Q: How does a nanobody grip a largely helical surface where charged side chains are interspersed with small greasy patches? That is the problem posed by this site on a DUF305 domain-containing protein from Alphaproteobacteria.

The target sequence: MFVGTGLSVAQADSKCAMDMNHMSHAAHMSPFTQSYMKAMCDMMEDMDKYPMNGDASHDFAASMIPHHKAAVDMAKTLLKDPKADPALRKMAENIITSQSAEIAELEAYLKAHP

The starting nanobody: QVQLQESGGGLVQAGGSLRLSCAASGSTSRIILTGWYRQAPGKQRELLASISSEGRTNYADSVKDRFTISRDNAKNTVYLQINSLKPEDTAVYYCNSLVPSPYVDDNDYWGQGTQVTVSS

Predicted starting complex, target first:
Amino acid sequence: MFVGTGLSVAQADSKCAMDMNHMSHAAHMSPFTQSYMKAMCDMMEDMDKYPMNGDASHDFAASMIPHHKAAVDMAKTLLKDPKADPALRKMAENIITSQSAEIAELEAYLKAHP
Amino acid sequence: QVQLQESGGGLVQAGGSLRLSCAASGSTSRIILTGWYRQAPGKQRELLASISSEGRTNYADSVKDRFTISRDNAKNTVYLQINSLKPEDTAVYYCNSLVPSPYVDDNDYWGQGTQVTVSS
């Protein structure tokens, strides 16, 4: 998936990607690992789209939506590797379905409880 | 390259059923996961069900008792049987297929969608 809109928010994206690359300890980080790092960076940027207000349920929903979106992206990334471990492939398939459904529920919660 | 074409939508009375089809062409042997999504006006697109190339299925909890995903490998077609339809199921239904790639920015493939309209 070419997710251009999230990638076009430049300043936070570049700094976050460099910080996460340092944490990976990878001298020759693979494109898959780079994609995991990018998904986590997009998650942090997306948190700005869901402002928190101090209510525990609201803030749970607001913070969990970007976390789930990143998990789905990382799961799809793993599935693109033909050498992916079979047990992890099954796990990634489950993550994509279950966490996408939860995103829809969490977004509905925020809409119903502004 | 994979091309997906949805069909089987239409107008149906509440309580009715439809079978949606997602016919794949092109490099179909590369497909590792096909999912059915829907999007109602003003709502986010939501994943309903998926089926892997090995036949494993997964369902969103909201639909698991009414929807069934299946595959016919000879026809390169993935089906979504949607039963006990409610007006809330009115949406454009899309299929999506994931293929392997060593490149992180390669996309999933999407069909153009098929409209399902449930009347009372």

A: It has to cover those patches without burying unpaired charges. Every structure and outcome here is predicted by a model, and no binding has been measured. Numbering is sequential along each chain, not by an antibody scheme.

Q: What does P100A do in the binder's CDR3?

A: Pro100 has no contacts to go by, since the starting design lacks a reliable pose. With alanine, predicted affinity is much higher, making this the best design so far. Ala100 only grazes the target's Lys80, so the benefit may come from freeing the backbone from proline's ring.

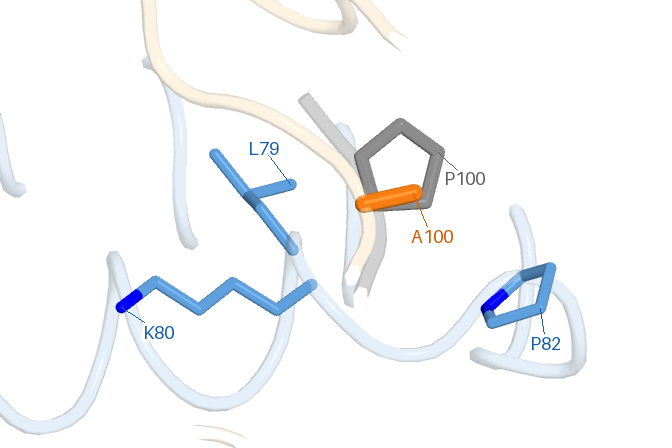
P100A by target Leu79, Lys80 and Pro82, with the old side chain gray, the new one orange and target residues blue. The close-ups each come from a single predicted structure, whose polar contacts are dashed; a bond that most other predictions lack is treated as absent in the text.

Q: And Y103N, in the same loop?

A: Tyr103 brushes the target's Pro31. Predicted affinity is essentially unchanged, and the swap is not kept. Asn103 makes no lasting contact, while binder Leu33 gains packing on target Ile96. The ring seems dispensable.

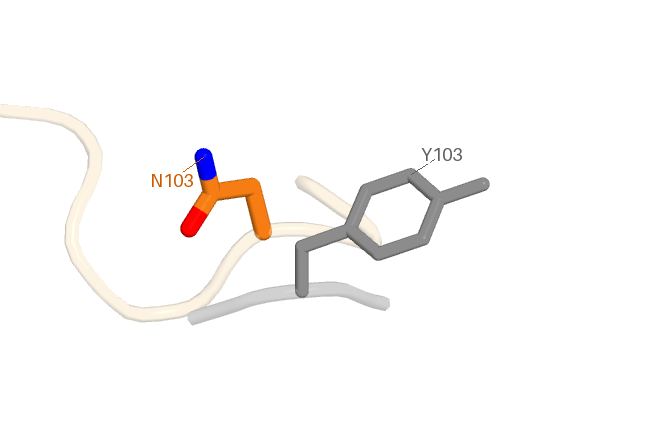
Y103N, with no target residue near enough to draw.

Q: What about L98Y?

A: Leu98, in CDR3, rests against the target's Lys76, Leu79 and Lys80. Predicted affinity is far lower, and no dependable pose emerges. Leucine suits a patch made of another leucine and the greasy stems of lysines; tyrosine is probably too bulky.

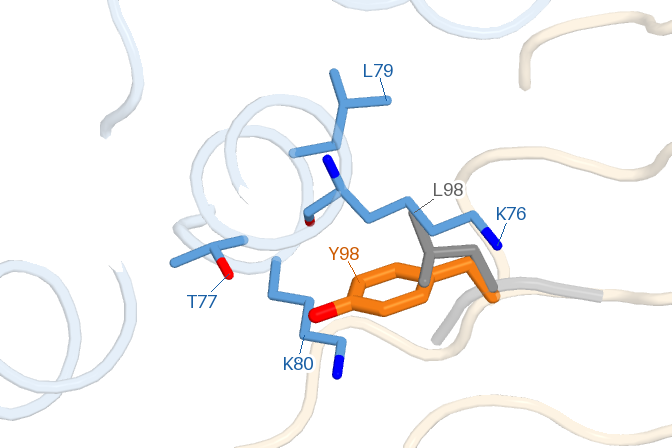
L98Y overlaid on the earlier pose, with target Lys76, Thr77, Leu79 and Lys80.

Q: How does S50V+Y103N fare?

A: Ser50, in CDR2, hydrogen-bonds to the target's Thr97, and Tyr103 skims its Pro31. The pair gives higher predicted affinity and becomes the best design so far. Val50 lightly touches Thr97, Asn103 has no steady partner, and binder Gln44 gains a hydrogen bond to target Glu107. Since Y103N alone is neutral, S50V likely supplies the gain, perhaps through a compact nonpolar fit.

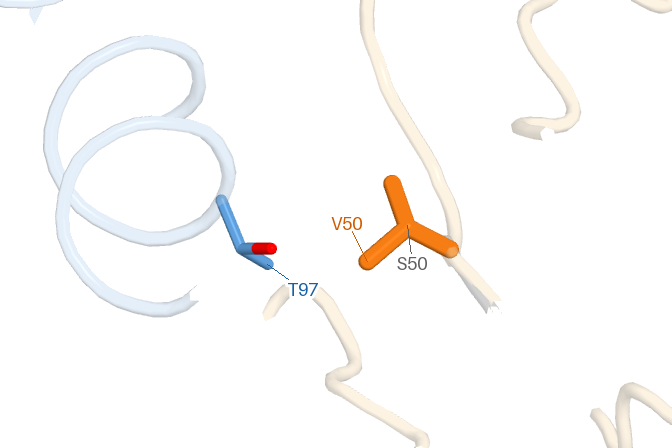
S50V beside target Thr97.

Q: What happens with L98W+P102I?

A: Leu98 covers the target's Lys76, Leu79 and Lys80, while Pro102, also in CDR3, just reaches its Pro31. Predicted affinity is much lower, with the pose left uncertain. Tryptophan may crowd the patch as tyrosine seems to, though the two swaps cannot be separated.

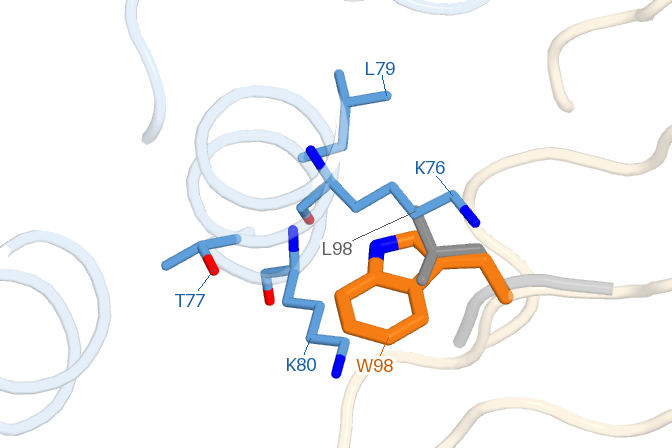
L98W overlaid on the earlier pose, with target Lys76, Thr77, Leu79 and Lys80.

Q: And D106Y?

A: Asp106, in CDR3, has a backbone hydrogen bond to the target's Lys80. Tyrosine makes predicted affinity lower. The nanobody docks differently, and Tyr106 finds no stable contact. A small acidic residue may better support the loop beside this lysine.

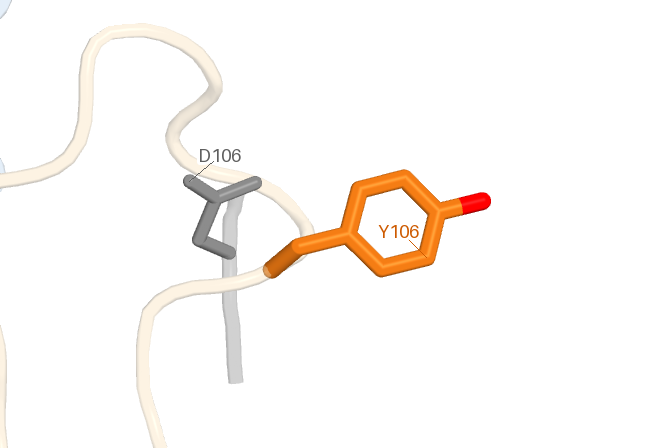
D106Y, with the old binder overlaid on the new pose and no target residue near enough to draw.

Q: What comes of I32V+A100P?

A: Ile32, in CDR1, leans on the target's Leu79, and Ala100 grazes its Lys80 and Pro82. Here predicted affinity is far lower. Val32 still meets Leu79 and Pro100 presses on Lys80, but binder Ser101 loses its backbone-to-backbone hydrogen bond with Lys80. Binder Glu54 also nears the like-charged target Glu93. Proline distorting the loop is plausible, though this pair alone cannot establish it.

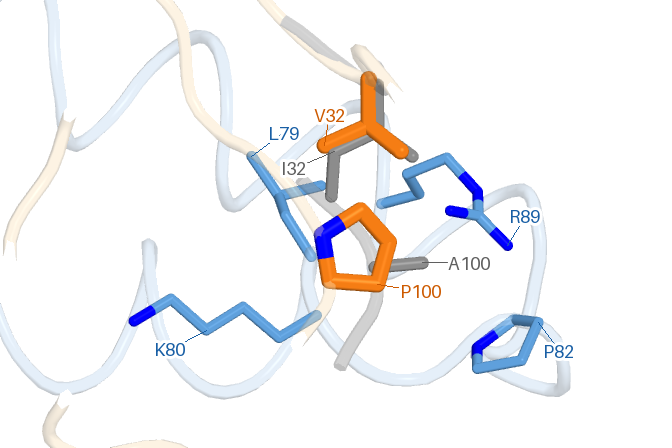
I32V+A100P with target Leu79, Lys80, Pro82 and Arg89.

Q: What does V50Q do?

A: Val50 makes slight contact with the target's Thr97. Predicted affinity is much lower with glutamine. The pose shifts, leaving Gln50 brushing target Arg89 and Glu93. A long polar side chain probably fits this spot poorly.

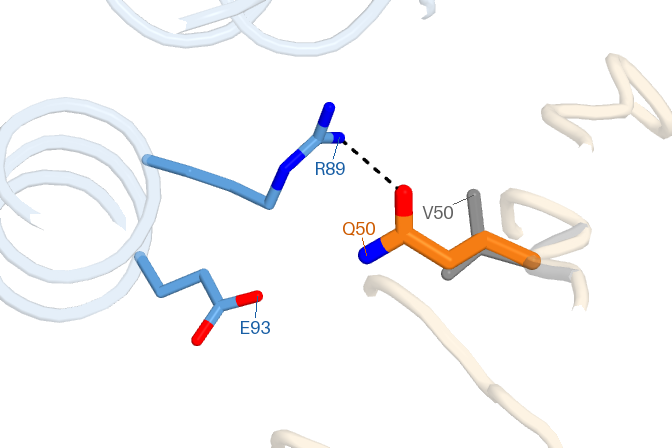
V50Q, with the old binder overlaid on the new pose, near target Arg89 and Glu93.

Q: How about N58P?

A: Asn58, in CDR2, lies against the target's Thr97. The variant's predicted affinity is lower. Pro58 packs on target Glu93 and Thr97, and binder Ser52 also meets Glu93, but binder Glu54 comes close to that same acid. Repulsion, or proline straining the strand, may outweigh the added packing.

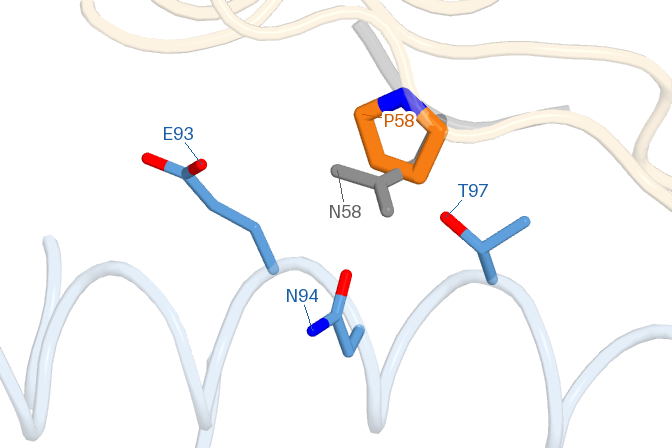
N58P with target Glu93, Asn94 and Thr97.

Q: And S52I?

A: Ser52, in CDR2, only just touches the target's Glu93. Isoleucine leaves predicted affinity far lower and the docking unresolved. A branched, greasy group may crowd the carboxylate and keep water from it.

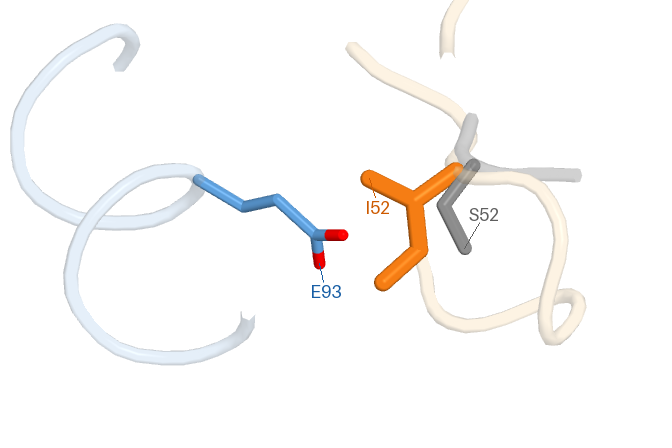
S52I overlaid on the earlier pose, beside target Glu93.

Q: What follows from L33R?

A: Leu33, in CDR1, packs against the target's Glu93. Predicted affinity is much lower, and no convincing pose is found. Although arginine could pair with glutamate, this position probably needs nonpolar packing and has little room for a long, charged chain.

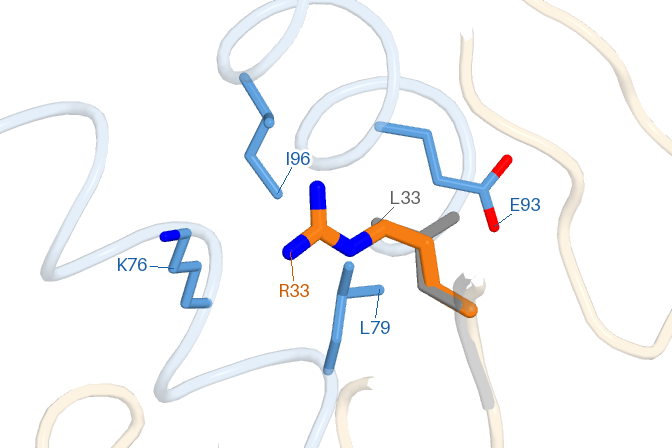
L33R overlaid on the earlier pose, with target Lys76, Leu79, Glu93 and Ile96.

Q: What about L33K+V104M?

A: Leu33 sits on the target's Glu93, and Val104, in CDR3, on its Pro31, Phe32 and Ser35. Together the swaps give far lower predicted affinity, without a trustworthy pose. Lysine may share arginine's difficulty, and methionine's own effect is unknown.

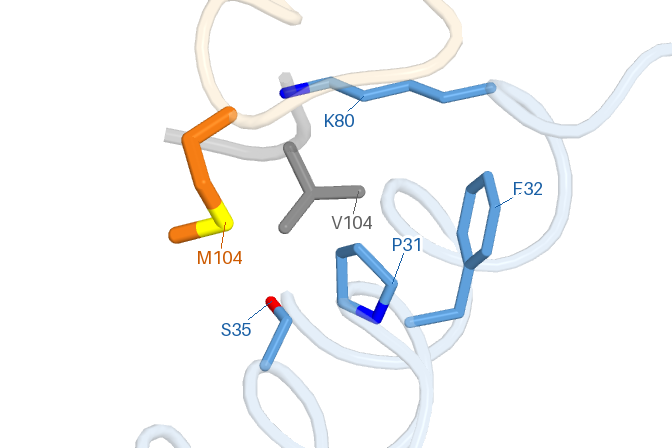
V104M overlaid on the earlier pose, with target Pro31, Phe32, Ser35 and Lys80.

Q: And S52H+L98Y?

A: Ser52 skims the target's Glu93, while Leu98 contacts its Lys76, Leu79 and Lys80. Predicted affinity is much lower, and the pose is unreliable. L98Y does this by itself in an earlier design, so histidine cannot be judged.

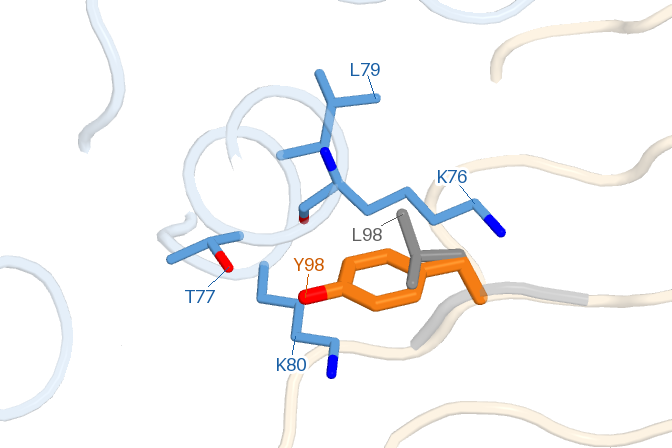
L98Y overlaid on the earlier pose, with target Lys76, Thr77, Leu79 and Lys80.

Q: What does I32V do alone?

A: Ile32 packs on the target's Leu79. Predicted affinity is higher, and this is now the best design so far. Val32 keeps that contact, and binder Ser101 gains packing on target Lys80, perhaps because one fewer carbon lets CDR3 settle closer. This points to A100P as the cause of the earlier pair's loss.

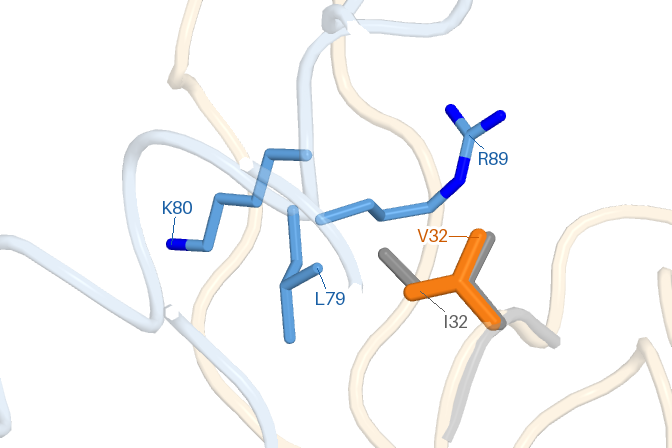
I32V with target Leu79, Lys80 and Arg89.

Q: How does T28I fare?

A: Thr28, in CDR1, has no consistent contact with the target. Predicted affinity stays about level, so threonine remains. Ile28 finds no partner either, apparently lying outside the interface.

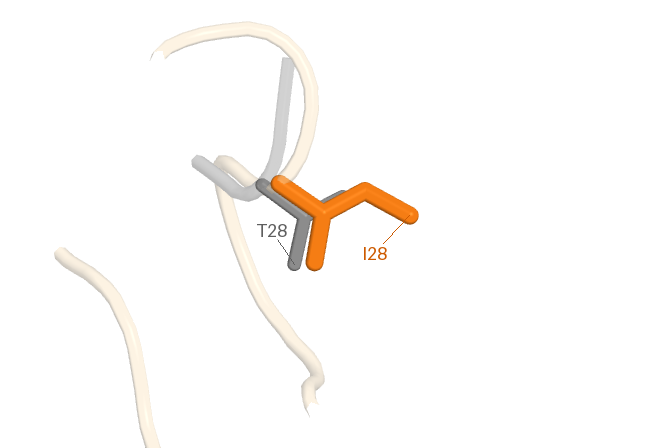
T28I, with no target residue near enough to draw.

Q: And D106W?

A: Asp106 has its backbone hydrogen bond to the target's Lys80. With tryptophan, predicted affinity is far lower. In a different pose, Trp106 packs on target Ser35, Lys38, Ala39 and Asp73, and hydrogen-bonds to Asp42, Asp73 and Lys76. As with tyrosine, a large ring seems to upset the original docking, and the new contacts do not compensate.

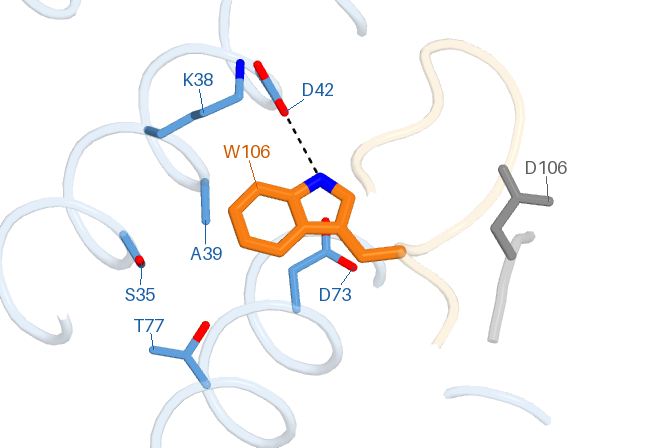
D106W, with the old binder overlaid on the new pose, among target Ser35, Lys38, Ala39, Asp42, Asp73 and Thr77.

Q: What happens with V50T+L98F?

A: Val50 grazes the target's Thr97, and Leu98 rests on its Lys76, Leu79 and Lys80. Predicted affinity comes out lower. Thr50 packs on and hydrogen-bonds to Thr97, while Phe98 keeps both lysines but misses Leu79.

The binder gains contacts from Leu33, Gly42 and Ala100 to target Ile96, Lys111 and Lys80, respectively. It loses Leu47's packing on target Ile96, Glu54's salt bridge with target Arg89 and Ser101's backbone bond to Lys80. Those losses may dominate, but neither swap can be singled out.

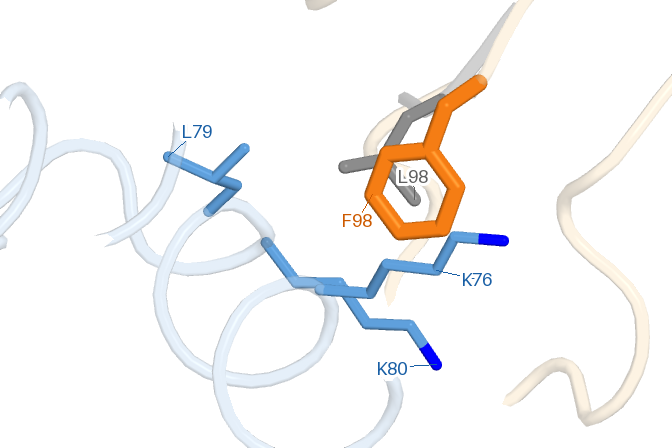
L98F with target Lys76, Leu79 and Lys80.

Q: Which design is best overall?

A: The one carrying I32V+S50V+P100A+Y103N. Its predicted affinity is much higher than the start's, though the modelled interface is only moderately confident.

Its sequence: QVQLQESGGGLVQAGGSLRLSCAASGSTSRIVLTGWYRQAPGKQRELLAVISSEGRTNYADSVKDRFTISRDNAKNTVYLQINSLKPEDTAVYYCNSLVASPNVDDNDYWGQGTQVTVSS

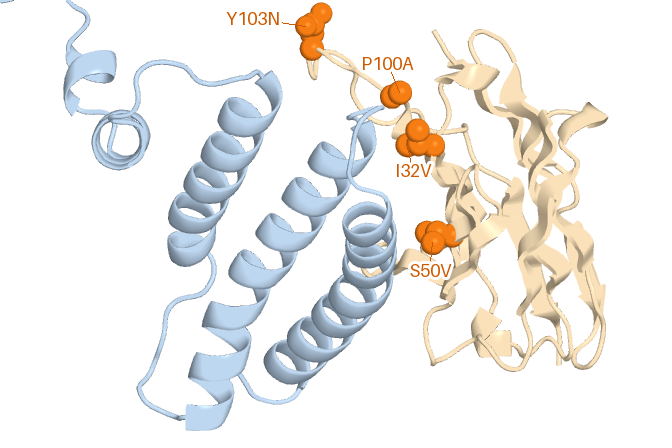
The final complex, with the target pale blue, the binder pale orange and changed side chains as orange spheres.

Q: What does this target want from a binder?

A: The predictions favor compact nonpolar side chains around the target's Lys76, Leu79 and Lys80, supplied by binder Val32 and Leu98. They favor alanine over proline at binder position 100, with the backbones of Ser101 and Asp106 hydrogen-bonding to that Lys80. Binder Val50, Leu33 and a small Ser52 suit the stretch around target Glu93 and Thr97.

In the final model, binder Val104 covers target Pro31 and Phe32, Pro102 meets Pro82, Leu47 meets Ile96 and Ser100, Asn58 meets Thr97, and Gln44 meets Glu107. Binder Glu54, Arg56 and Asp108 form salt bridges with target Arg89, Glu93 and Lys76, respectively, though no swap tests them directly.

On the binder, the predictions argue against aromatic rings at 98 and 106, positive charge at 33, glutamine at 50, isoleucine at 52 and proline at 58. Overall they favor modestly sized side chains that preserve the pose over larger ones that merely add contacts.